Engineer: How does a nanobody grip a surface where arginines, acidic groups and hydrophobic side chains lie close together across helices and strands? The target is a putative cyclic nucleotide-binding protein from Actinoplanes.

Target sequence: MFTTVEMLAQQPFLAGLTEHQLDLLAPLTSRSMFHAGNRILRESAPADQFWLITEGSVFLDSEVPAYTNVVLETLRGPAVLGCSWLFPPYRWQFGAVAVDTTHTLTFNGPLVRALFQTDPALGYELTTRFLHVMSNRLQAARHRLADFQRASGHRTQL

Starting nanobody: DVQLVESGGGLVQAGGSLRLSCAASGFTFSYYDMYWGRQAPGKGREWVSGINYELGSTAYASSVKGRFTISRDNAKNTLYLQMNNLKPEDTALYYCARLNPPSPPGDVNDVDHWGQGTQVTVSS

Backbone model:
Amino acid sequence: MFTTVEMLAQQPFLAGLTEHQLDLLAPLTSRSMFHAGNRILRESAPADQFWLITEGSVFLDSEVPAYTNVVLETLRGPAVLGCSWLFPPYRWQFGAVAVDTTHTLTFNGPLVRALFQTDPALGYELTTRFLHVMSNRLQAARHRLADFQRASGHRTQL
Amino acid sequence: DVQLVESGGGLVQAGGSLRLSCAASGFTFSYYDMYWGRQAPGKGREWVSGINYELGSTAYASSVKGRFTISRDNAKNTLYLQMNNLKPEDTALYYCARLNPPSPPGDVNDVDHWGQGTQVTVSS
């Protein structure tokens, strides 16, 4: 029902971007759907896309030697998937698997990076937003570890 | 200890409004996804609405979309549910829930902590 630009304008991650900036992103954006259990990205593979999850949820996972992949976090949409497309060596630092039927706006990473070269103001703005996403996930992991250690108190004090 | 304490329930006529609150303690509230669930007498638990920590993004069950609004105040460690245009079928015990980050969304059996709930009764 909505055009790509209209869908982009509804995304919390893109809040406050101008209509012109959304128009620049729209040609680099497609709609995708993943079924439960579909792998969206593989750890260590080339990071050449990113996604805005519009509906559904995704496990972030990592390989652990001698074990199956360990789930590290659940992204419950709306949410951002994929940050390491922005910096060398442009490889995924985690894997991701759809938990349920998951709808995304899917972006061409290399073309968005190229857009940043011709529109550095947009590049600065979006890179700053991705930095905040990464920082928030780091802080959440640290605080949850601290919460876990308090709950385990007597057994984990060294 | 993790505690989730709901309040604001009560008896209300159809078409009325209530605002539920959930006071959270014992954990770093601002870094957890939270949701509201409900359970009507003799029925299974139903997911109602969720809010993620990262963007404050919200989601709603189709039965409540447009009538209910979830919000959070991280400074007060409080989760809210504004319920408007209440219907008799909204009658249930409403509870807030903390989600474990690795847990699948929308599955009430994945709640790692929840409160005792607050009763909402909507008369016709």
């Amino acid at each position: 029902m909505f055009t790509t630009v209209e869908m982009l304008a509804q995304q919390p991650f893109l809040a406050g971007l101008t209509e012109h900036q959304l128009d620049l992103l729209a040609p680099l954006t497609s709609r995708s759907m993943f079924h439960a259990g579909n792998r969206i990205l593989r750890e260590s593979a080339p990071a050449d896309q990113f996604w805005l999850i519009t509906e559904g949820s995704v496990f972030l996972d990592s390989e652990v030697p001698a074990y199956t992949n360990v789930v590290l976090e659940t992204l419950r949409g709306p949410a951002v998937l994929g940050c390491s497309w922005l910096f060398p060596p442009y490889r995924w630092q985690f894997g991701a698997v759809a938990v349920d039927t998951t709808h995304t706006l899917t972006f061409n990473g290399p073309l968005v990076r190229a857009l940043f070269q011709t529109d550095p103001a947009l590049g600065y703005e979006l890179t700053t937003r991705f930095l905040h996403v990464m920082s928030n996930r780091l802080q959440a992991a640290r605080h949850r570890l601290a919460d876990f250690q308090r709950a385990s108190g007597h057994r984990t004090q060294l | 200890d993790v505690q989730l304490v709901e309040s604001g329930g009560g008896l209300v006529q159809a078409g009325g409004s209530l605002r539920l609150s959930c006071a959270a303690s014992g954990f770093t509230f601002s870094y957890y996804d939270m949701y509201w669930g409900r359970q009507a007498p003799g029925k299974g638990r139903e997911w109602v609405s969720g809010i993620n920590y990262e963007l404050g993004s919200t989601a709603y069950a189709s039965s409540v979309k447009g009538r209910f609004t979830i919000s959070r105040d991280n400074a007060k460690n409080t989760l809210y549910l504004q319920m408007n245009n209440l219907k008799p079928e909204d009658t249930a015990l409403y509870y807030c829930a903390r989600l474990n980050p690795p847990s699948p969304p929308g599955d009430v059996n994945d709640v790692d902590h929840w409160g005792q709930g607050t009763q909402v009764t909507v008369s016709s």

Analyst: It has to make up for the water that polar groups lose on burial. All structures and outcomes here are computed predictions about the interface, not measurements. Numbering is sequential along each chain, with no antibody scheme.

Engineer: What does D33W/S57I/P105L do to the starting design?

Analyst: It comes out far behind in the prediction. Originally, binder D33 forms a salt bridge with target R76, binder P105 rests against that arginine, and binder S57 hydrogen-bonds to the backbone of target P78. The substitutions remove a charge and a hydroxyl, a plausible cost, but the variant cannot be placed reliably.

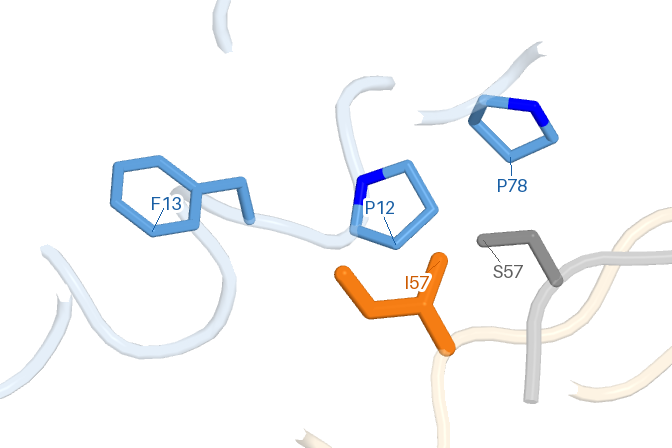
S57I near target P12, F13 and P78, with the old side chain gray, the new one orange and the target's residues blue. Here and below, any dashes link polar atoms that lie close in one sampled model; the text follows the consensus of the predictions, so the two can differ.

Engineer: And G26S/E54D?

Analyst: The calculation disfavors it. Binder G26 only grazes target R150, while E54 in CDR2 makes a salt bridge with target R137. The shorter aspartate may not reach as well, though the resulting pose is too uncertain to tell.

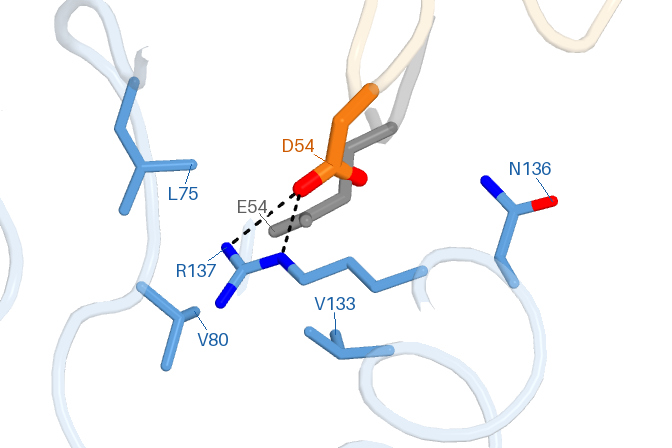
E54D beside target V133, N136 and R137.

Engineer: What about Y32V/E54D/L99I?

Analyst: This ranks lower than the start, with no dependable pose. Besides shortening the same acid, it removes a CDR1 tyrosine that lies against target R144 and hydrogen-bonds to target D147. It also reshapes a CDR3 side chain touching target R76, so any of the three could be responsible.

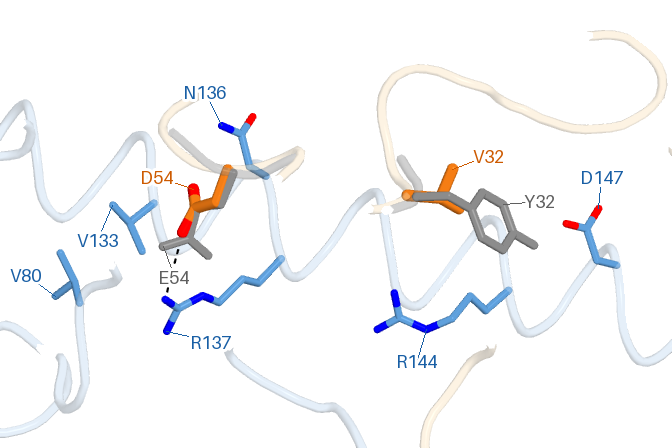
E54D and Y32V with target R137, R144 and D147.

Engineer: How does Y53Q/P105L fare?

Analyst: It is predicted to be harmless, ranking about level, and the start remains the running best. Binder position 53 trades a hydrogen bond to target E73 and contact with A140 for a hydrogen bond to target N136. Binder L105 finds no steady partner, but new contacts from binder E54, L55 and V108 may compensate.

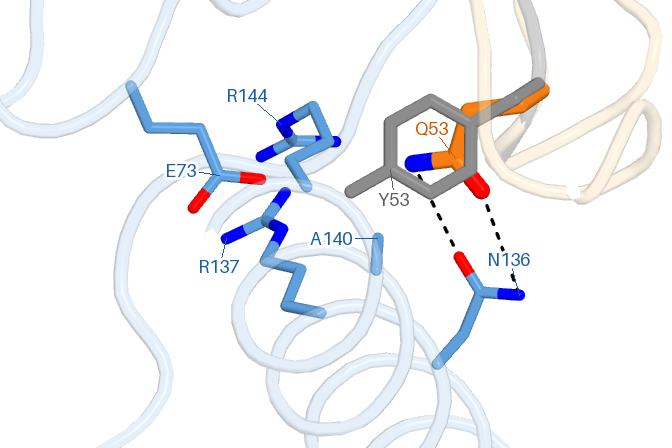
Y53Q among target E73, N136 and A140.

Engineer: And T28R/L99Q/P101Y?

Analyst: That variant is less likely to bind, by the model. Binder T28 normally meets target H143 and D147, binder L99 touches target R76, and the backbone of binder P101 hydrogen-bonds to target T74. Larger or more polar replacements might disturb these fits, but their positions are unresolved.

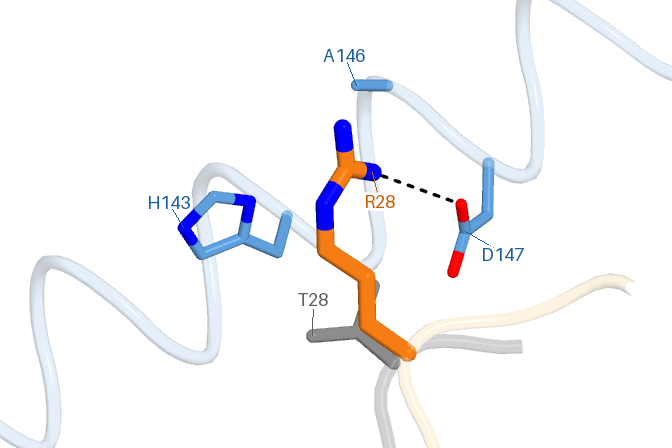
T28R near target H143, A146 and D147.

Engineer: What happens with M34I/P102F/P104F?

Analyst: It ranks about the same and is not kept. In CDR3, F102 settles against target L72 and F104 against target F59 and V99, while binder position 34 has no steady contact either way. The added hydrophobic contact brings no clear gain, and the structure does not show why.

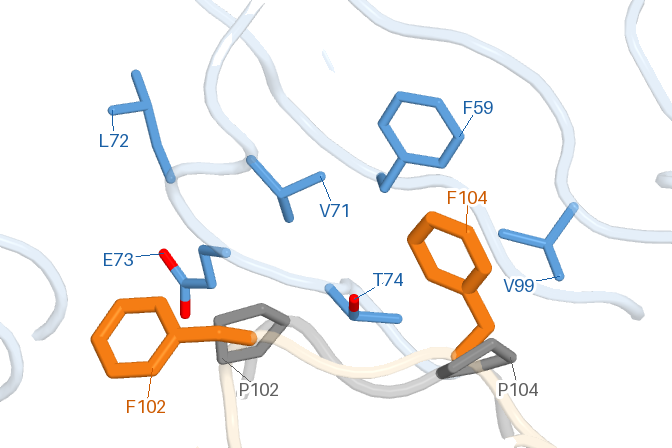
P102F and P104F with target F59, L72 and V99.

Engineer: What about T28S/N52A?

Analyst: It comes out ahead in the prediction and becomes the running best. Binder S28 keeps the contact with target H143 and its backbone hydrogen bond to target D147, but lacks threonine's side-chain bond. Binder A52 gives up a hydrogen bond to the backbone of target R76, and binder E54 now lies near the like-charged target E73. These contacts do not explain the gain.

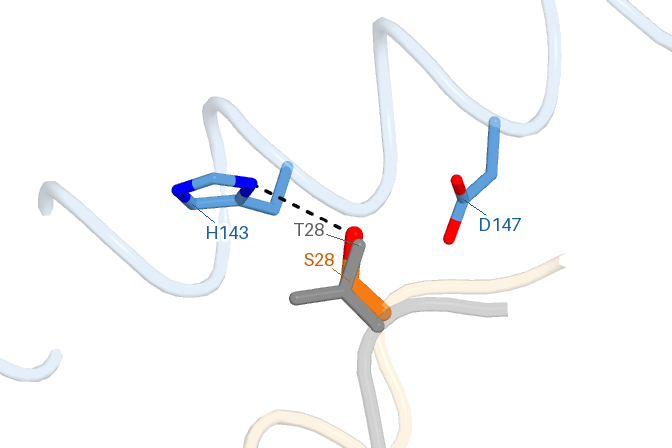
T28S beside target H143 and D147.

Engineer: On that background, what does Y31R/Y53F do?

Analyst: The calculation strongly disfavors it and yields no trustworthy pose. Binder Y31 lies along the target helix at Q139, A140 and H143, and binder Y53 hydrogen-bonds to target E73. Phenylalanine lacks the hydroxyl for that bond, and arginine brings positive charge toward an arginine-rich helix. Either could hurt.

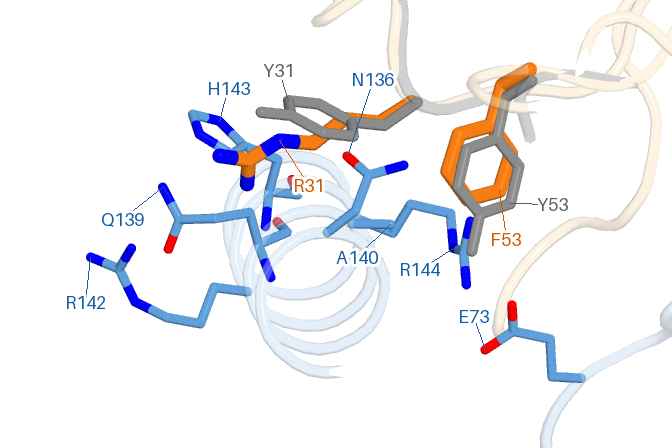
Y53F and Y31R, overlaid on the earlier design's pose, near target E73, Q139, A140 and H143.

Engineer: And L55P/P102S/P105W?

Analyst: It ranks far higher, so all three substitutions join the running best. Binder P105 touches target S57 in the preceding design, whereas W105 lies against target R76, as binder D33 and S57 now do too. An indole's broad face suits arginine, which may explain the gain, though no variant isolates it. Binder S102 keeps contact with target V71 but not F59, and binder P55 has no steady partner.

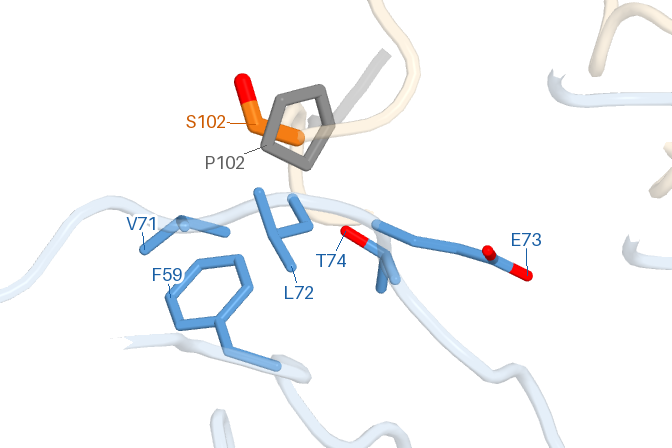
P102S near target F59, V71 and T74.

Engineer: From there, how does S57G/P101Q/W105P do?

Analyst: It is predicted to be harmful. Binder G57 loses serine's hydrogen bonds to the target backbone at R76 and G77, and binder P105 meets target F59 and V71 instead of R76. Binder Q101 preserves the bonds to target T74 and adds one to R76, apparently without making up the difference.

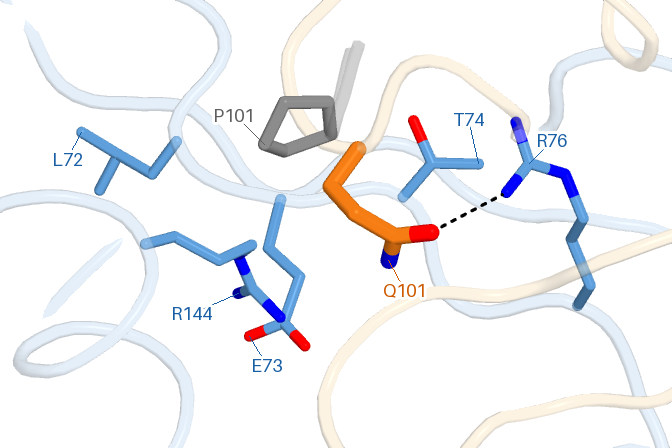
P101Q with target T74, R76 and R144.

Engineer: What about F27R/P101S?

Analyst: Binding is far less likely, by the model, and no reliable pose emerges. Binder F27 only brushes target D147, so it may instead support CDR1. Binder P101 sits against target R144 and bonds to T74 through its backbone. Serine could in principle make those bonds, but may hold the loop less firmly.

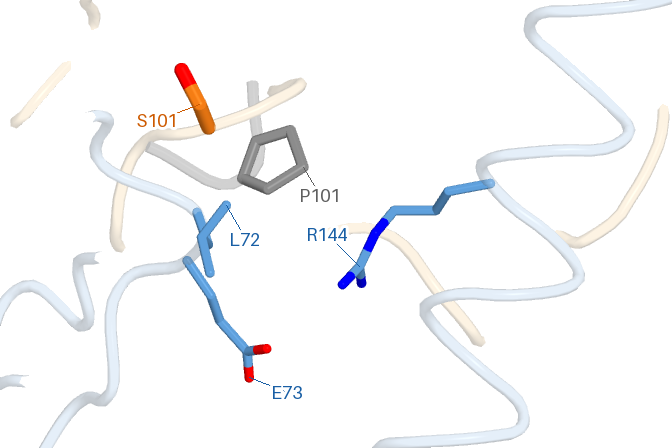
P101S, overlaid on the earlier design's pose, near target L72, E73 and R144.

Engineer: And S102F/S103A?

Analyst: This pair comes out behind in the prediction. Binder F102 touches target L72 as well as V71, and the backbone of binder A103 bonds to target T74 as well as R76. Contacts are gained, so they leave the decline unexplained.

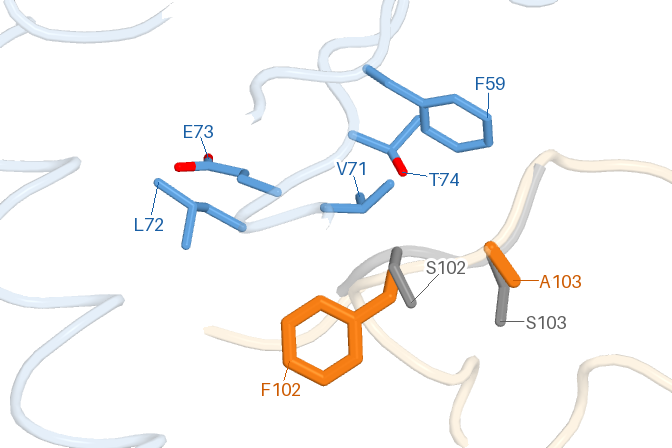
S102F and S103A beside target V71, L72 and T74.

Engineer: What does D33E/L99H/S102F give?

Analyst: A variant that ranks far lower. Binder E33 keeps its charge but loses the salt bridge to target R76, and binder S57 and S103 also lose contacts with that arginine. Binder H99 has no steady partner, while F102 again reaches target L72. Disruption around the arginine is a likely cause.

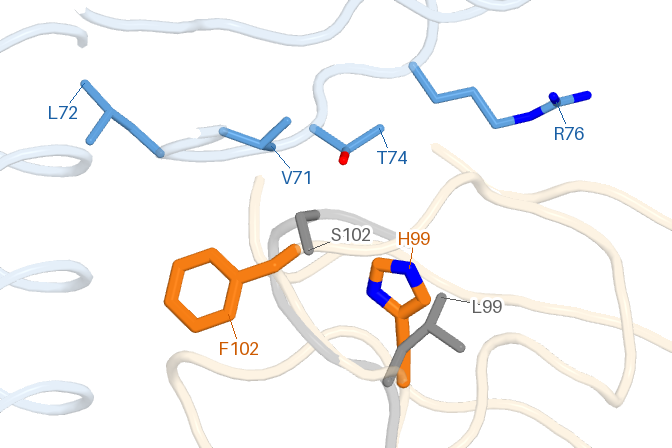
S102F and L99H with target V71, L72 and R76.

Engineer: How about G26D/E54Q/P104W?

Analyst: It is predicted to be very harmful. Binder D26 retains the backbone bond to target R150, and binder W104 rests on target V99. Neutral binder Q54, however, loses the salt bridge and scarcely reaches target R137. That loss is the leading suspect, although the other substitutions may contribute.

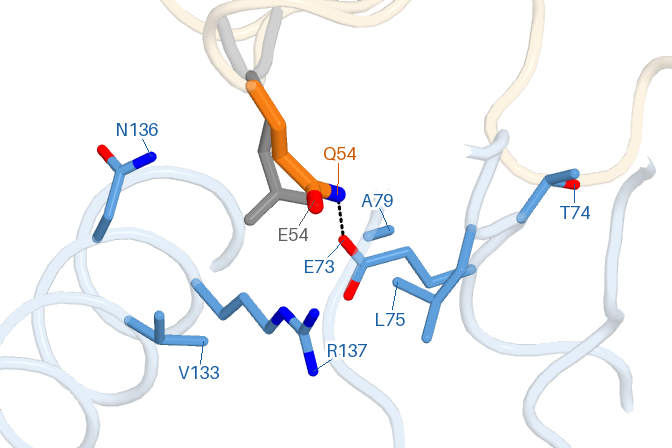
E54Q near target E73, N136 and R137.

Engineer: And S28T/W105P?

Analyst: Restoring these two starting residues is strongly disfavored by the calculation. Binder T28 still touches target H143 but loses the backbone bond to D147. Binder P105 meets target S57 and V99 in place of R76, binder D33 no longer presses against that arginine, and binder P101 loses a bond to target T74. The tryptophan may help organize its neighbors.

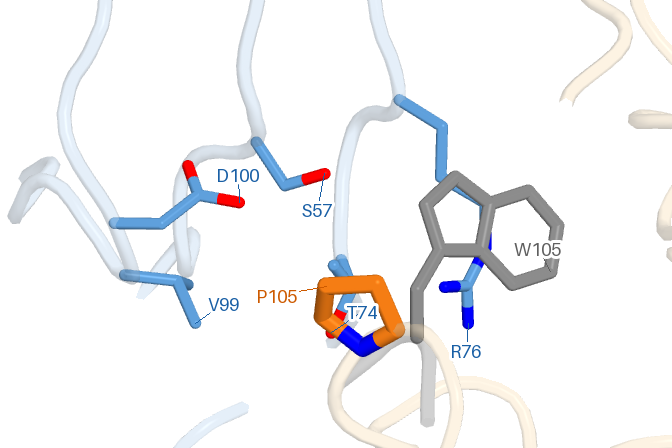
W105P among target S57, R76 and V99.

Engineer: What happens with Y53H/E54W/P101Q?

Analyst: It comes out far behind the running best, with no convincing predicted pose. The substitutions replace the CDR2 partners of target E73 and R137, plus the proline beside target T74. Since binder Q101 keeps its backbone bonds in an earlier variant, the CDR2 changes seem the likelier cause.

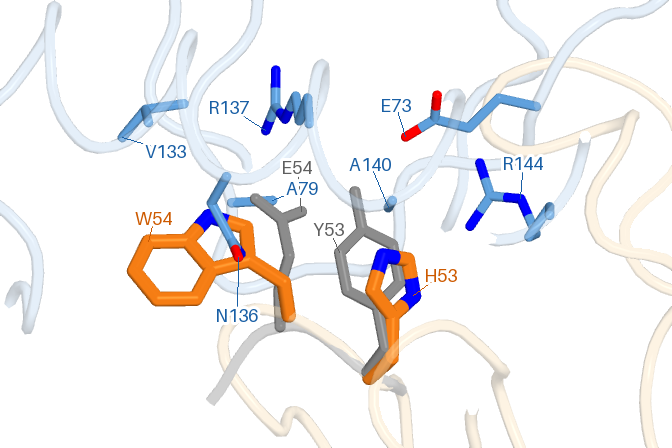
E54W and Y53H, overlaid on the earlier design's pose, near target E73, R137 and A140.

Engineer: Which design ranks highest overall?

Analyst: The one carrying T28S/N52A/L55P/P102S/P105W. It ranks far above the start, and its interface is predicted with confidence.

Its sequence: DVQLVESGGGLVQAGGSLRLSCAASGFSFSYYDMYWGRQAPGKGREWVSGIAYEPGSTAYASSVKGRFTISRDNAKNTLYLQMNNLKPEDTALYYCARLNPSSPWGDVNDVDHWGQGTQVTVSS

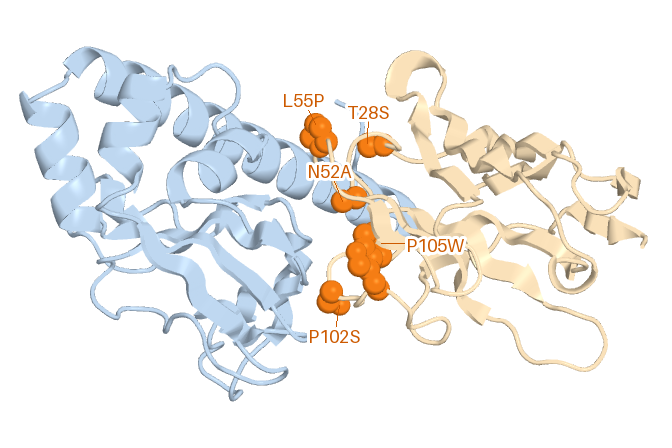
The whole final complex, with the target pale blue, the binder pale orange and side chains that differ from the start as orange spheres.

Engineer: So what does this target want from a binder?

Analyst: The predictions favor surrounding target R76 with a short acid at binder position 33, tryptophan at 105, serine at 57 and the backbone of 103. Along the target helix, they favor binder tyrosines at 31, 32 and 53, a small serine at 28, and glutamate at 54 to reach target R137. Proline at binder 101 pairs its backbone with target T74, beside a serine at 102 that touches target V71.

Variants that resize or neutralize either binder acid, or remove W105, rank lower, and extra aromatic bulk at binder 102 or 104 shows no predicted benefit. Because every variant combines substitutions, these preferences for individual positions remain inferences.